The starting design is an 80-residue minibinder that lays two helices against a largely helical face of its target, a STAS domain-containing protein from Pirellulaceae.

Target sequence: MVNILRKREVTVIEFGNEYDSLDETNLGKTSQQLIEVAKHADPPLVIFDLTSTRYFGSYFIQFLIRTWKLVKKRNGRLVLVGLDDPCLSVLRRSKIDSLWERFATTDEAVANLLGEAS

Starting design: SEAEKAARKDANDAEEEMLIQRSDKALKQIAKYDRLIFEVRKKGLGGDRKLLEYYIRKFKYHVDKLQLALKGLIEEDKNQ

The two are predicted to dock like this:
Amino acid sequence: MVNILRKREVTVIEFGNEYDSLDETNLGKTSQQLIEVAKHADPPLVIFDLTSTRYFGSYFIQFLIRTWKLVKKRNGRLVLVGLDDPCLSVLRRSKIDSLWERFATTDEAVANLLGEAS
Amino acid sequence: SEAEKAARKDANDAEEEMLIQRSDKALKQIAKYDRLIFEVRKKGLGGDRKLLEYYIRKFKYHVDKLQLALKGLIEEDKNQ
């Protein structure tokens, strides 16, 4: 399950613990939600909150890339929050950990996005 | 013109699709070899260091392929 909420001016996508078991069939709904966030986020400052995520496969990373591209097209930023060591290790082993800024908490990410956005 | 916008959109969509498809294939191979590495280490096949080294090389090869696909996507952003 994906929750979409707002903290100050920043759009936060919370991936629930059920998301780490999503298969290809469930990605259709998640893909639609992510596309909506990218098109609706105003300003285009987006957080992927992965605090409850214990695993993601190639399909999630594909949607991360697509959403990231959509946000960047609107001169925005997409950042990651709450990445645990196993998930960070996946990104590191794949050498993509440096593509997205990471923060321990949503509050920290919000402060960064709003302090540098002007 | 509308025709120029449509042709540019088609070219961008095709390039993005190809790069995303390459990244997806690389990610699947990364996951495959990550599992193979885990299985060799879990079984205590430490006497088969050559197999482990081979799997690590294959893993790194597909990481390089992933990096090339993502670099293409990033370079497209920088040129925008």
């Amino acid at each position: 399950m994906v929750n979409i909420l707002r903290k100050r001016e920043v759009t936060v996508i919370e991936f629930g613990n059920e998301y780490d078991s999503l298969d290809e069939t469930n990605l259709g709904k998640t893909s639609q939600q992510l596309i909506e966030v990218a098109k609706h986020a105003d300003p285009p400052l987006v957080i992927f909150d992965l605090t409850s995520t214990r695993y993601f496969g190639s399909y999630f990373i594909q949607f991360l890339i697509r959403t990231w591209k959509l946000v960047k097209k609107r001169n925005g930023r997409l950042v990651l929050v709450g990445l645990d060591d196993p998930c960070l290790s996946v990104l590191r082993r794949s050498k993509i950990d440096s593509l997205w800024e990471r923060f321990a908490t949503t509050d920290e990410a919000v402060a960064n996005l709003l302090g540098e956005a002007s | 013109s509308e025709a120029e916008k449509a042709a540019r959109k088609d070219a961008n969509d095709a390039e993005e699709e190809m790069l995303i498809q390459r990244s997806d294939k690389a990610l699947k191979q990364i996951a495959k070899y990550d599992r193979l590495i885990f299985e060799v280490r879990k079984k205590g096949l430490g006497g088969d260091r050559k197999l482990l080294e081979y799997y690590i090389r294959k893993f790194k090869y597909h990481v390089d392929k992933l990096q090339l696909a993502l670099k293409g996507l990033i370079e497209e952003d920088k040129n925008q």

Every structure and every verdict on binding here comes from computation, not experiment.

On the binder's first helix, Ile20 and Leu27 rest against target Arg66 and Ile61, while Glu16 and Asp34 form salt bridges with target Lys69 and Arg93. On the second, Phe59, Val63, Leu66 and Gln67 cover the target's stretch from Arg93 to Ile96. Binder Leu70 and Ile74 meet target Ile65 and Leu99, and binder Leu73, Glu76 and Asp77 gather around target Lys69.

## Trial 1: Ser23

Binder Ser23, on the first helix, grazes target Ile65. Does mutating serine 23 to glycine give better affinity than the starting design has?

Result: No, predicted affinity is far poorer, and no reliable binding pose emerges. Glycine's flexibility may destabilize the helix.

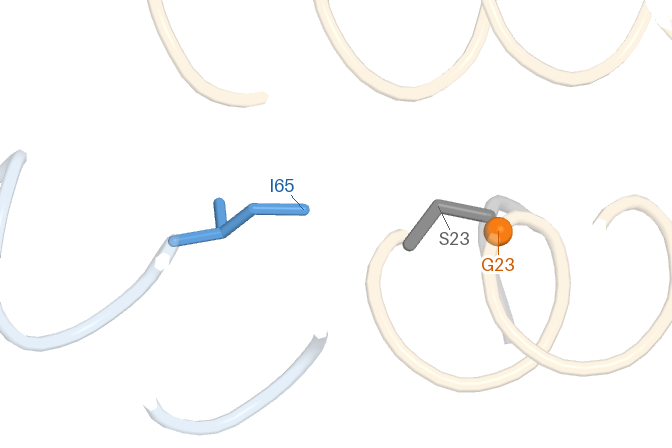
Serine 23 to glycine beside target Ile65, with the old side chain gray, the new residue orange and the target's residues blue. In every panel, a dashed line is a polar contact in that particular model; the text follows the consensus of the predictions, so the two can differ.

## Trial 2: Val63

Binder Val63, on the second helix, sits against target Ser94 and Lys95. Is valine 63 to alanine a gain-of-affinity mutation?

Result: No, it reduces predicted affinity and leaves the binder's placement uncertain. Removing two methyl groups probably loosens the packing.

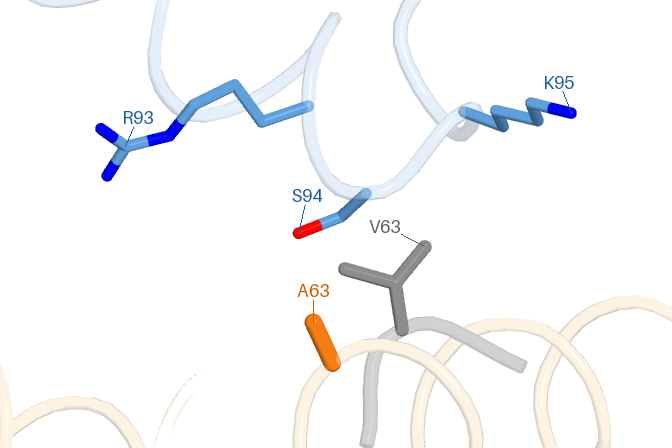
Valine 63 to alanine, with target Arg93, Ser94 and Lys95.

## Trial 3: Phe59

One turn earlier, binder Phe59 lies against target Arg93. Will the target be bound less tightly after mutating phenylalanine 59 to asparagine?

Result: Yes, binding is predicted to be less tight, with no dependable pose. A small amide likely cannot replace the broad surface that an aromatic ring offers arginine.

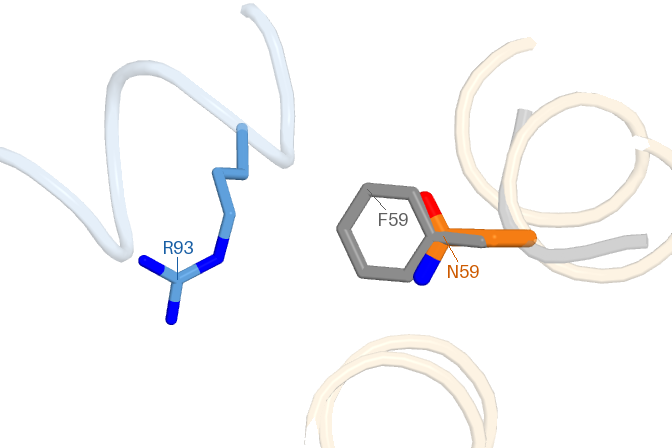
Phenylalanine 59 to asparagine, overlaid on the earlier pose beside target Arg93.

## Trial 4: Gln67

Binder Gln67 hydrogen-bonds to the backbone of target Ser94 and Lys95 and leans on that lysine. Does glutamine 67 to histidine improve recognition of the target?

Result: No, computed recognition worsens greatly, and the pose is in doubt. A rigid ring probably cannot place its hydrogen-bonding atoms where glutamine does.

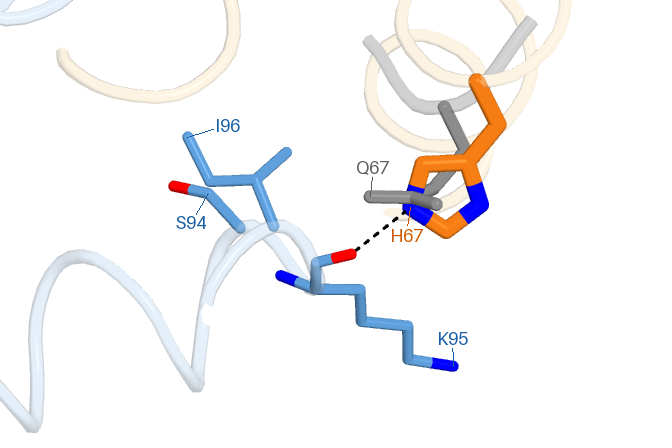
Glutamine 67 to histidine, with target Ser94, Lys95 and Ile96.

## Trial 5: Glu76

Binder Glu76, late in the second helix, forms a salt bridge with target Lys69. How is binding affected by glutamate 76 to asparagine?

Result: Positively, by prediction, and this variant becomes the running best. Asn76 only brushes the lysine, so the contacts do not explain the gain. With binder Glu16 and Asp77 already serving that lysine, a third acid may be surplus.

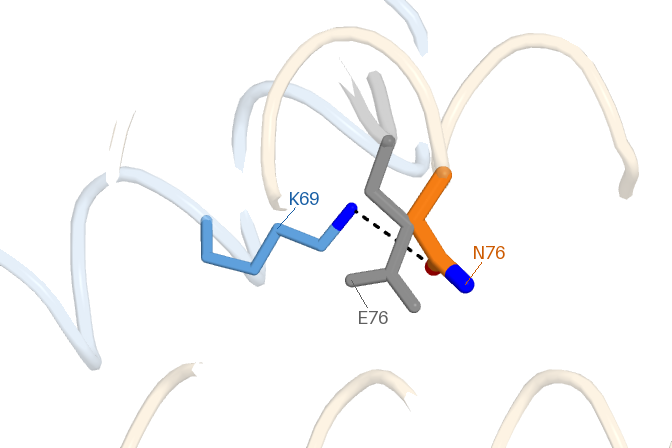
Glutamate 76 to asparagine beside target Lys69.

## Trial 6: Ile74

In the running best, binder Ile74 rests on target Trp68. Does isoleucine 74 to lysine give better affinity?

Result: No, predicted affinity is about equal, and isoleucine stays. Lysine meets the same tryptophan, its long hydrocarbon stem apparently an adequate substitute.

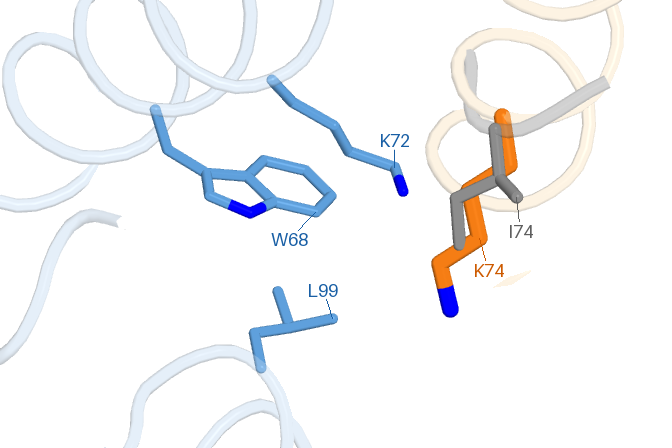
Isoleucine 74 to lysine, with target Trp68, Lys72 and Leu99.

## Trial 7: Asp13

Binder Asp13, on the first helix, makes a salt bridge with target Lys73. Is aspartate 13 to serine a gain-of-affinity mutation?

Result: No, it sharply reduces predicted affinity, and the complex has no convincing arrangement. Losing negative charge near the target's lysines may be responsible.

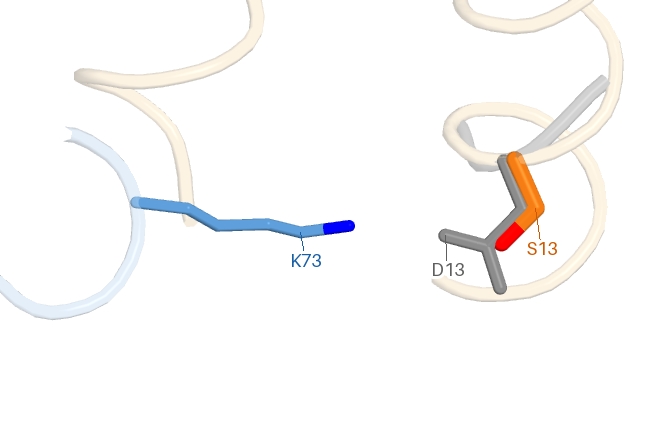
Aspartate 13 to serine, overlaid on the earlier pose beside target Lys73.

## Trial 8: Leu70

Binder Leu70, on the second helix, presses against target Ile65. Will the target be bound less tightly after mutating leucine 70 to phenylalanine?

Result: Yes, far less tightly in the prediction, which cannot place the binder reliably. The ring is hydrophobic but probably too bulky for this space.

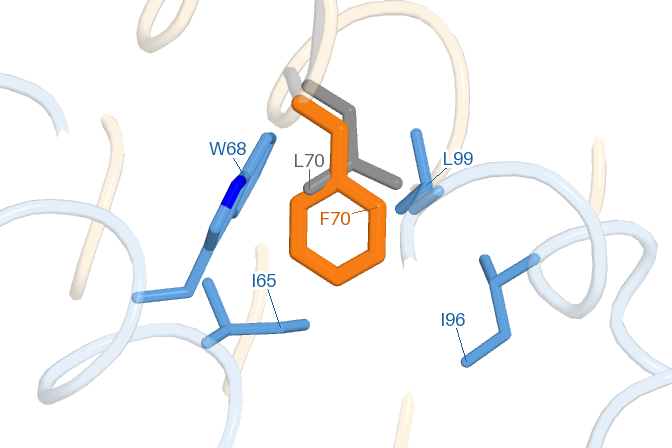
Leucine 70 to phenylalanine, overlaid on the earlier pose with target Ile65, Trp68, Ile96 and Leu99.

## Trial 9: Asp77

Near the second helix's end, binder Asp77 lies against target Lys69 and forms salt bridges with it and target Lys72. Does aspartate 77 to glutamate improve recognition?

Result: No, modelled recognition is much worse, with no trustworthy pose. The charge is unchanged, suggesting that the extra methylene group misplaces the carboxylate.

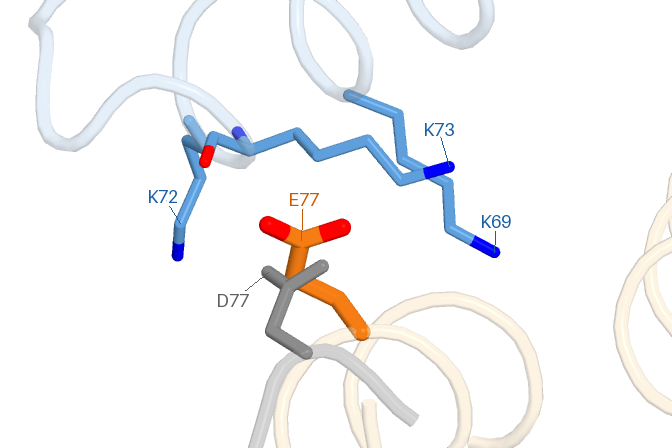
Aspartate 77 to glutamate, with target Lys69, Lys72 and Lys73.

## Trial 10: Asp77

Binder Asp77 still bridges target Lys69 and Lys72. How is binding affected by aspartate 77 to tyrosine?

Result: Very negatively, by prediction, and the pose becomes uncertain. Tyrosine removes the charge and adds bulk, either of which could disrupt this site.

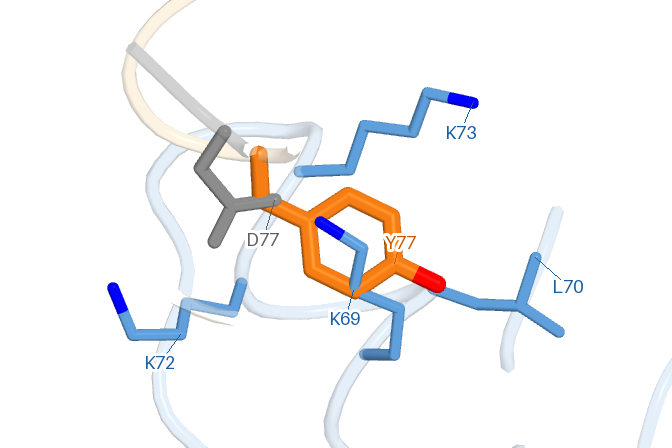
Aspartate 77 to tyrosine, overlaid on the earlier pose with the target's Lys69, Leu70, Lys72 and Lys73.

## Trial 11: Leu70

Binder Leu70 has target Ile65 as its packing partner. Does leucine 70 to isoleucine give better affinity than the running best has?

Result: Yes, predicted affinity is better, and Ile70 joins Asn76 in the running best. It keeps the contact with target Ile65 and adds target Leu99, although binder Asp24 loses a salt bridge with target Arg66. Branching closer to the backbone seems to fit this hydrophobic patch better without adding volume.

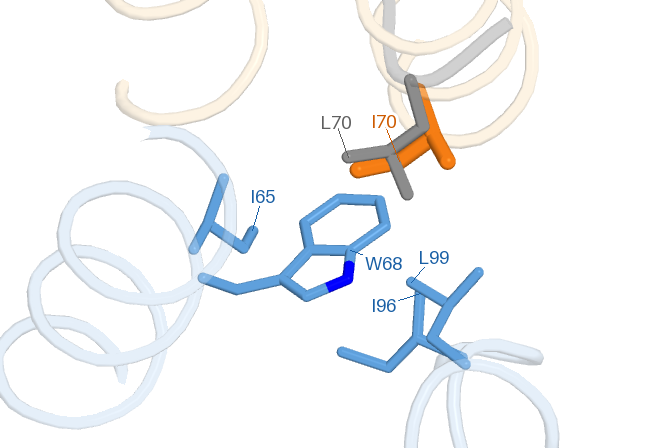
Leucine 70 to isoleucine, with target Ile65, Trp68, Ile96 and Leu99.

## Trial 12: Ser23

Binder Ser23 now makes no consistent contact with the target. Is serine 23 to asparagine a gain-of-affinity mutation?

Result: No, predicted affinity falls steeply, and no clear pose remains. Lost contacts cannot explain this. Asparagine may crowd a narrow gap or, like glycine, weaken the helix.

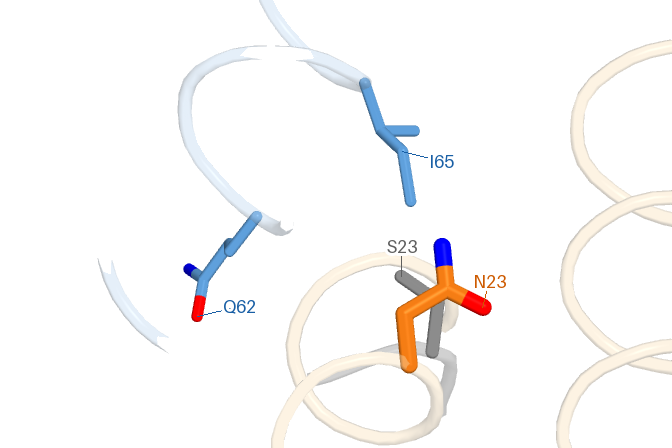
Serine 23 to asparagine, with target Gln62 and Ile65.

## Trial 13: Asp13

Binder Asp13 now only skims target Lys73. Will the target be bound less tightly after mutating aspartate 13 to glutamate?

Result: No, predicted binding is about equally tight, so aspartate stays. Glu13 has no lasting target contact, while binder Asp24 regains its bridge to target Arg66. Given the loss with serine, charge at position 13 may matter more than a particular contact.

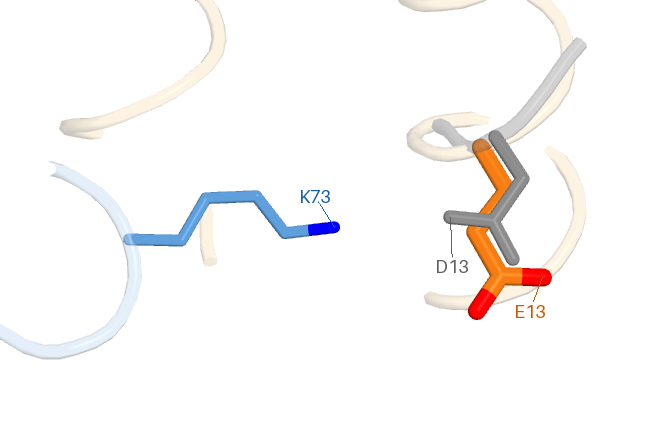
Aspartate 13 to glutamate beside target Lys73.

## Trial 14: Asp77

Binder Asp77 nestles against target Lys69 and Lys72, with a salt bridge to each. Does aspartate 77 to phenylalanine improve recognition?

Result: No, computed recognition worsens severely, with no credible pose. Together with glutamate and tyrosine, this suggests that the site needs both negative charge and a short side chain.

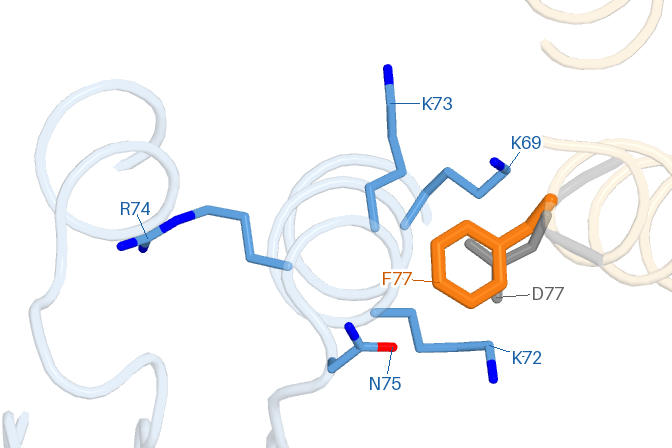
Aspartate 77 to phenylalanine, overlaid on the earlier pose with target Lys69, Lys72, Lys73, Arg74 and Asn75.

## Trial 15: Ile20

Binder Ile20, on the first helix, leans on target Arg66. How is binding affected by isoleucine 20 to leucine?

Result: Positively, by prediction, and Leu20 is carried forward with Ile70 and Asn76. Leucine rests on the same arginine, and binder Asp24 recovers its salt bridge there. Leucine's shape may position the arginine better, and its greater preference for helices could also help.

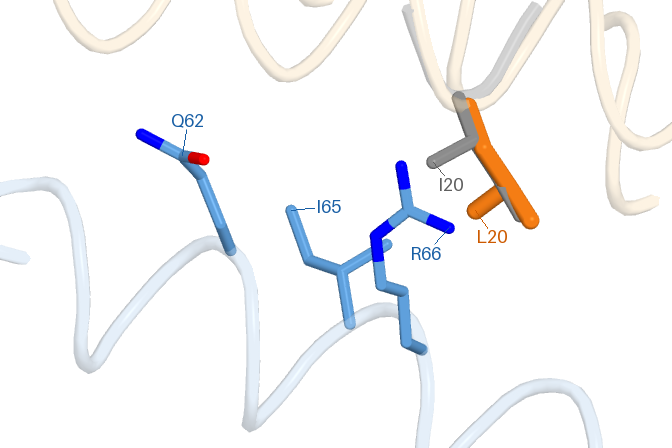
Isoleucine 20 to leucine, with target Gln62, Ile65 and Arg66.

## Trial 16: Asp24

Binder Asp24 touches target Gln62 as well as pairing with target Arg66. Does aspartate 24 to valine give better affinity than the running best has?

Result: No, predicted affinity is far poorer. Valine still meets the glutamine but cannot form the salt bridge, the likely main cost. Farther away, binder Glu16 and Asp77 lose their packing against target Lys73 and Lys72, respectively.

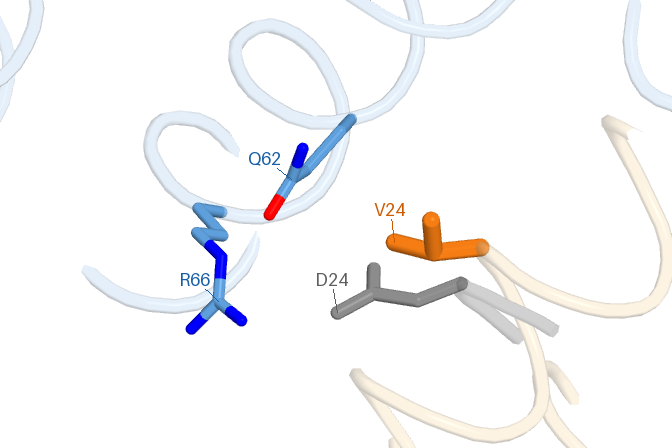
Aspartate 24 to valine, with target Gln62 and Arg66.

## Trial 17: Gln80

Binder Gln80, in the tail beyond the second helix, lightly touches target Lys69 and Lys73. Is glutamine 80 to tyrosine a gain-of-affinity mutation?

Result: No, predicted affinity is essentially unchanged, and glutamine stays. Tyrosine settles against target Lys73, and binder Asp77 gains a hydrogen bond to that lysine's backbone. Contacts near a flexible chain end may be worth little.

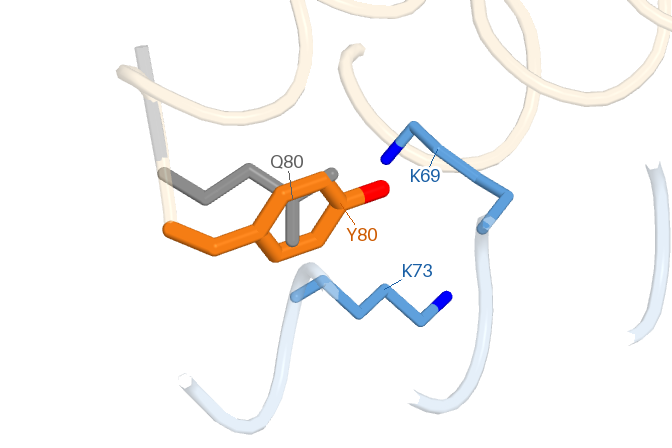
Glutamine 80 to tyrosine, with target Lys69 and Lys73.

## Trial 18: Asp13

With Leu20 in the binder, its Asp13 still makes only glancing contact with target Lys73. Will the target be bound less tightly after aspartate 13 to glutamate in this setting?

Result: No, binding is again predicted to be about equally tight, and the running best stands. Glu13 finds no stable target partner, consistent with either acid supplying useful charge.

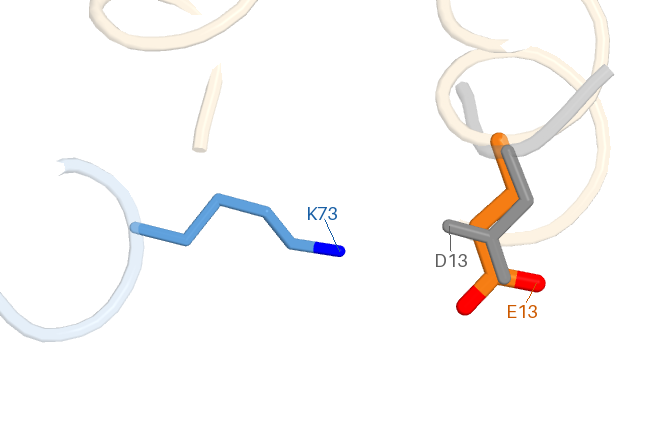
Aspartate 13 to glutamate, shown with target Lys73.

## Trial 19: Asp34

Binder Asp34, within the first helix, forms a salt bridge with target Arg93. Does aspartate 34 to proline improve recognition?

Result: No, modelled recognition is far worse, and the binder has no well-defined placement. Proline removes the charge and probably distorts the helix; this trial cannot separate the two effects.

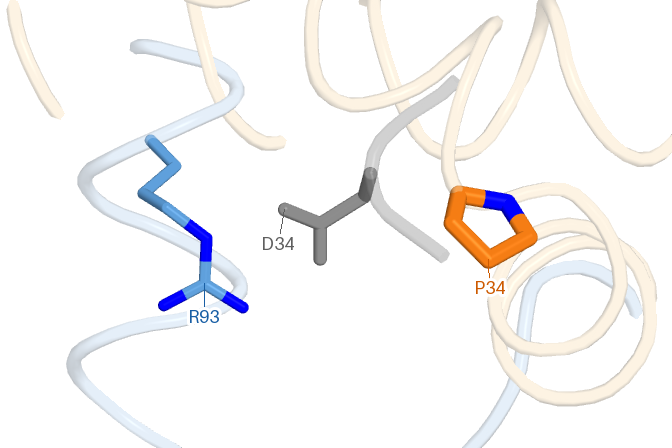
Aspartate 34 to proline, overlaid on the earlier pose beside target Arg93.

## What the predictions favor

The best design overall combines glutamate 76 to asparagine, leucine 70 to isoleucine and isoleucine 20 to leucine. Its interface is confidently modelled, and its predicted binding is far better than that of the start.

Final design: SEAEKAARKDANDAEEEMLLQRSDKALKQIAKYDRLIFEVRKKGLGGDRKLLEYYIRKFKYHVDKLQLAIKGLIENDKNQ

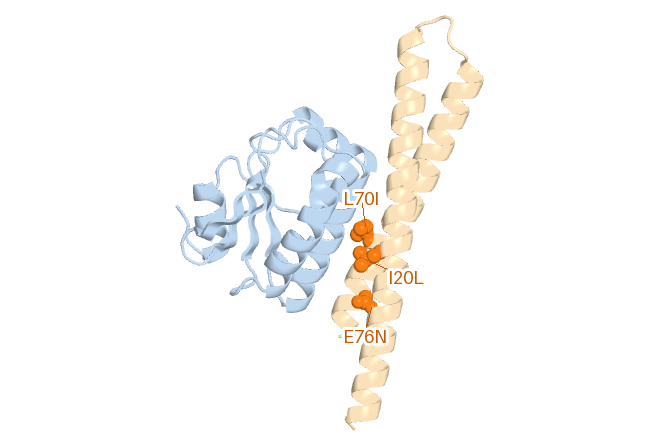
The whole final complex, with the target pale blue, the binder pale orange and the mutated binder side chains Leu20, Ile70 and Asn76 as orange spheres.

The predictions favor closely fitted hydrophobic side chains at the center. Binder Ile70 meets target Ile65, Trp68 and Leu99 in the final complex, and Leu20 covers target Arg66. Binder Phe59 and Val63 outperform their smaller replacements, while Gln67 supplies an amide to the target's backbone. Binder Leu27, Leu66 and Leu73 add packing but are untested.

Around this center, the target's positive charges call for well-placed acids: binder Asp24 for target Arg66, Asp34 for target Arg93, and the short Asp77 for target Lys69 and Lys72. Binder Glu16 and Glu17 add further salt bridges, and either acid serves at position 13. At binder position 76, however, neutral asparagine is preferred, and it hydrogen-bonds to target Lys69 in the final complex.

The binder tolerates lysine at 74 and tyrosine at 80 without predicted gain. The predictions argue against aromatic rings at 70 or 77, a longer acid at 77, histidine at 67, glycine or asparagine at 23, proline at 34, and giving up the acid at 13 or 24.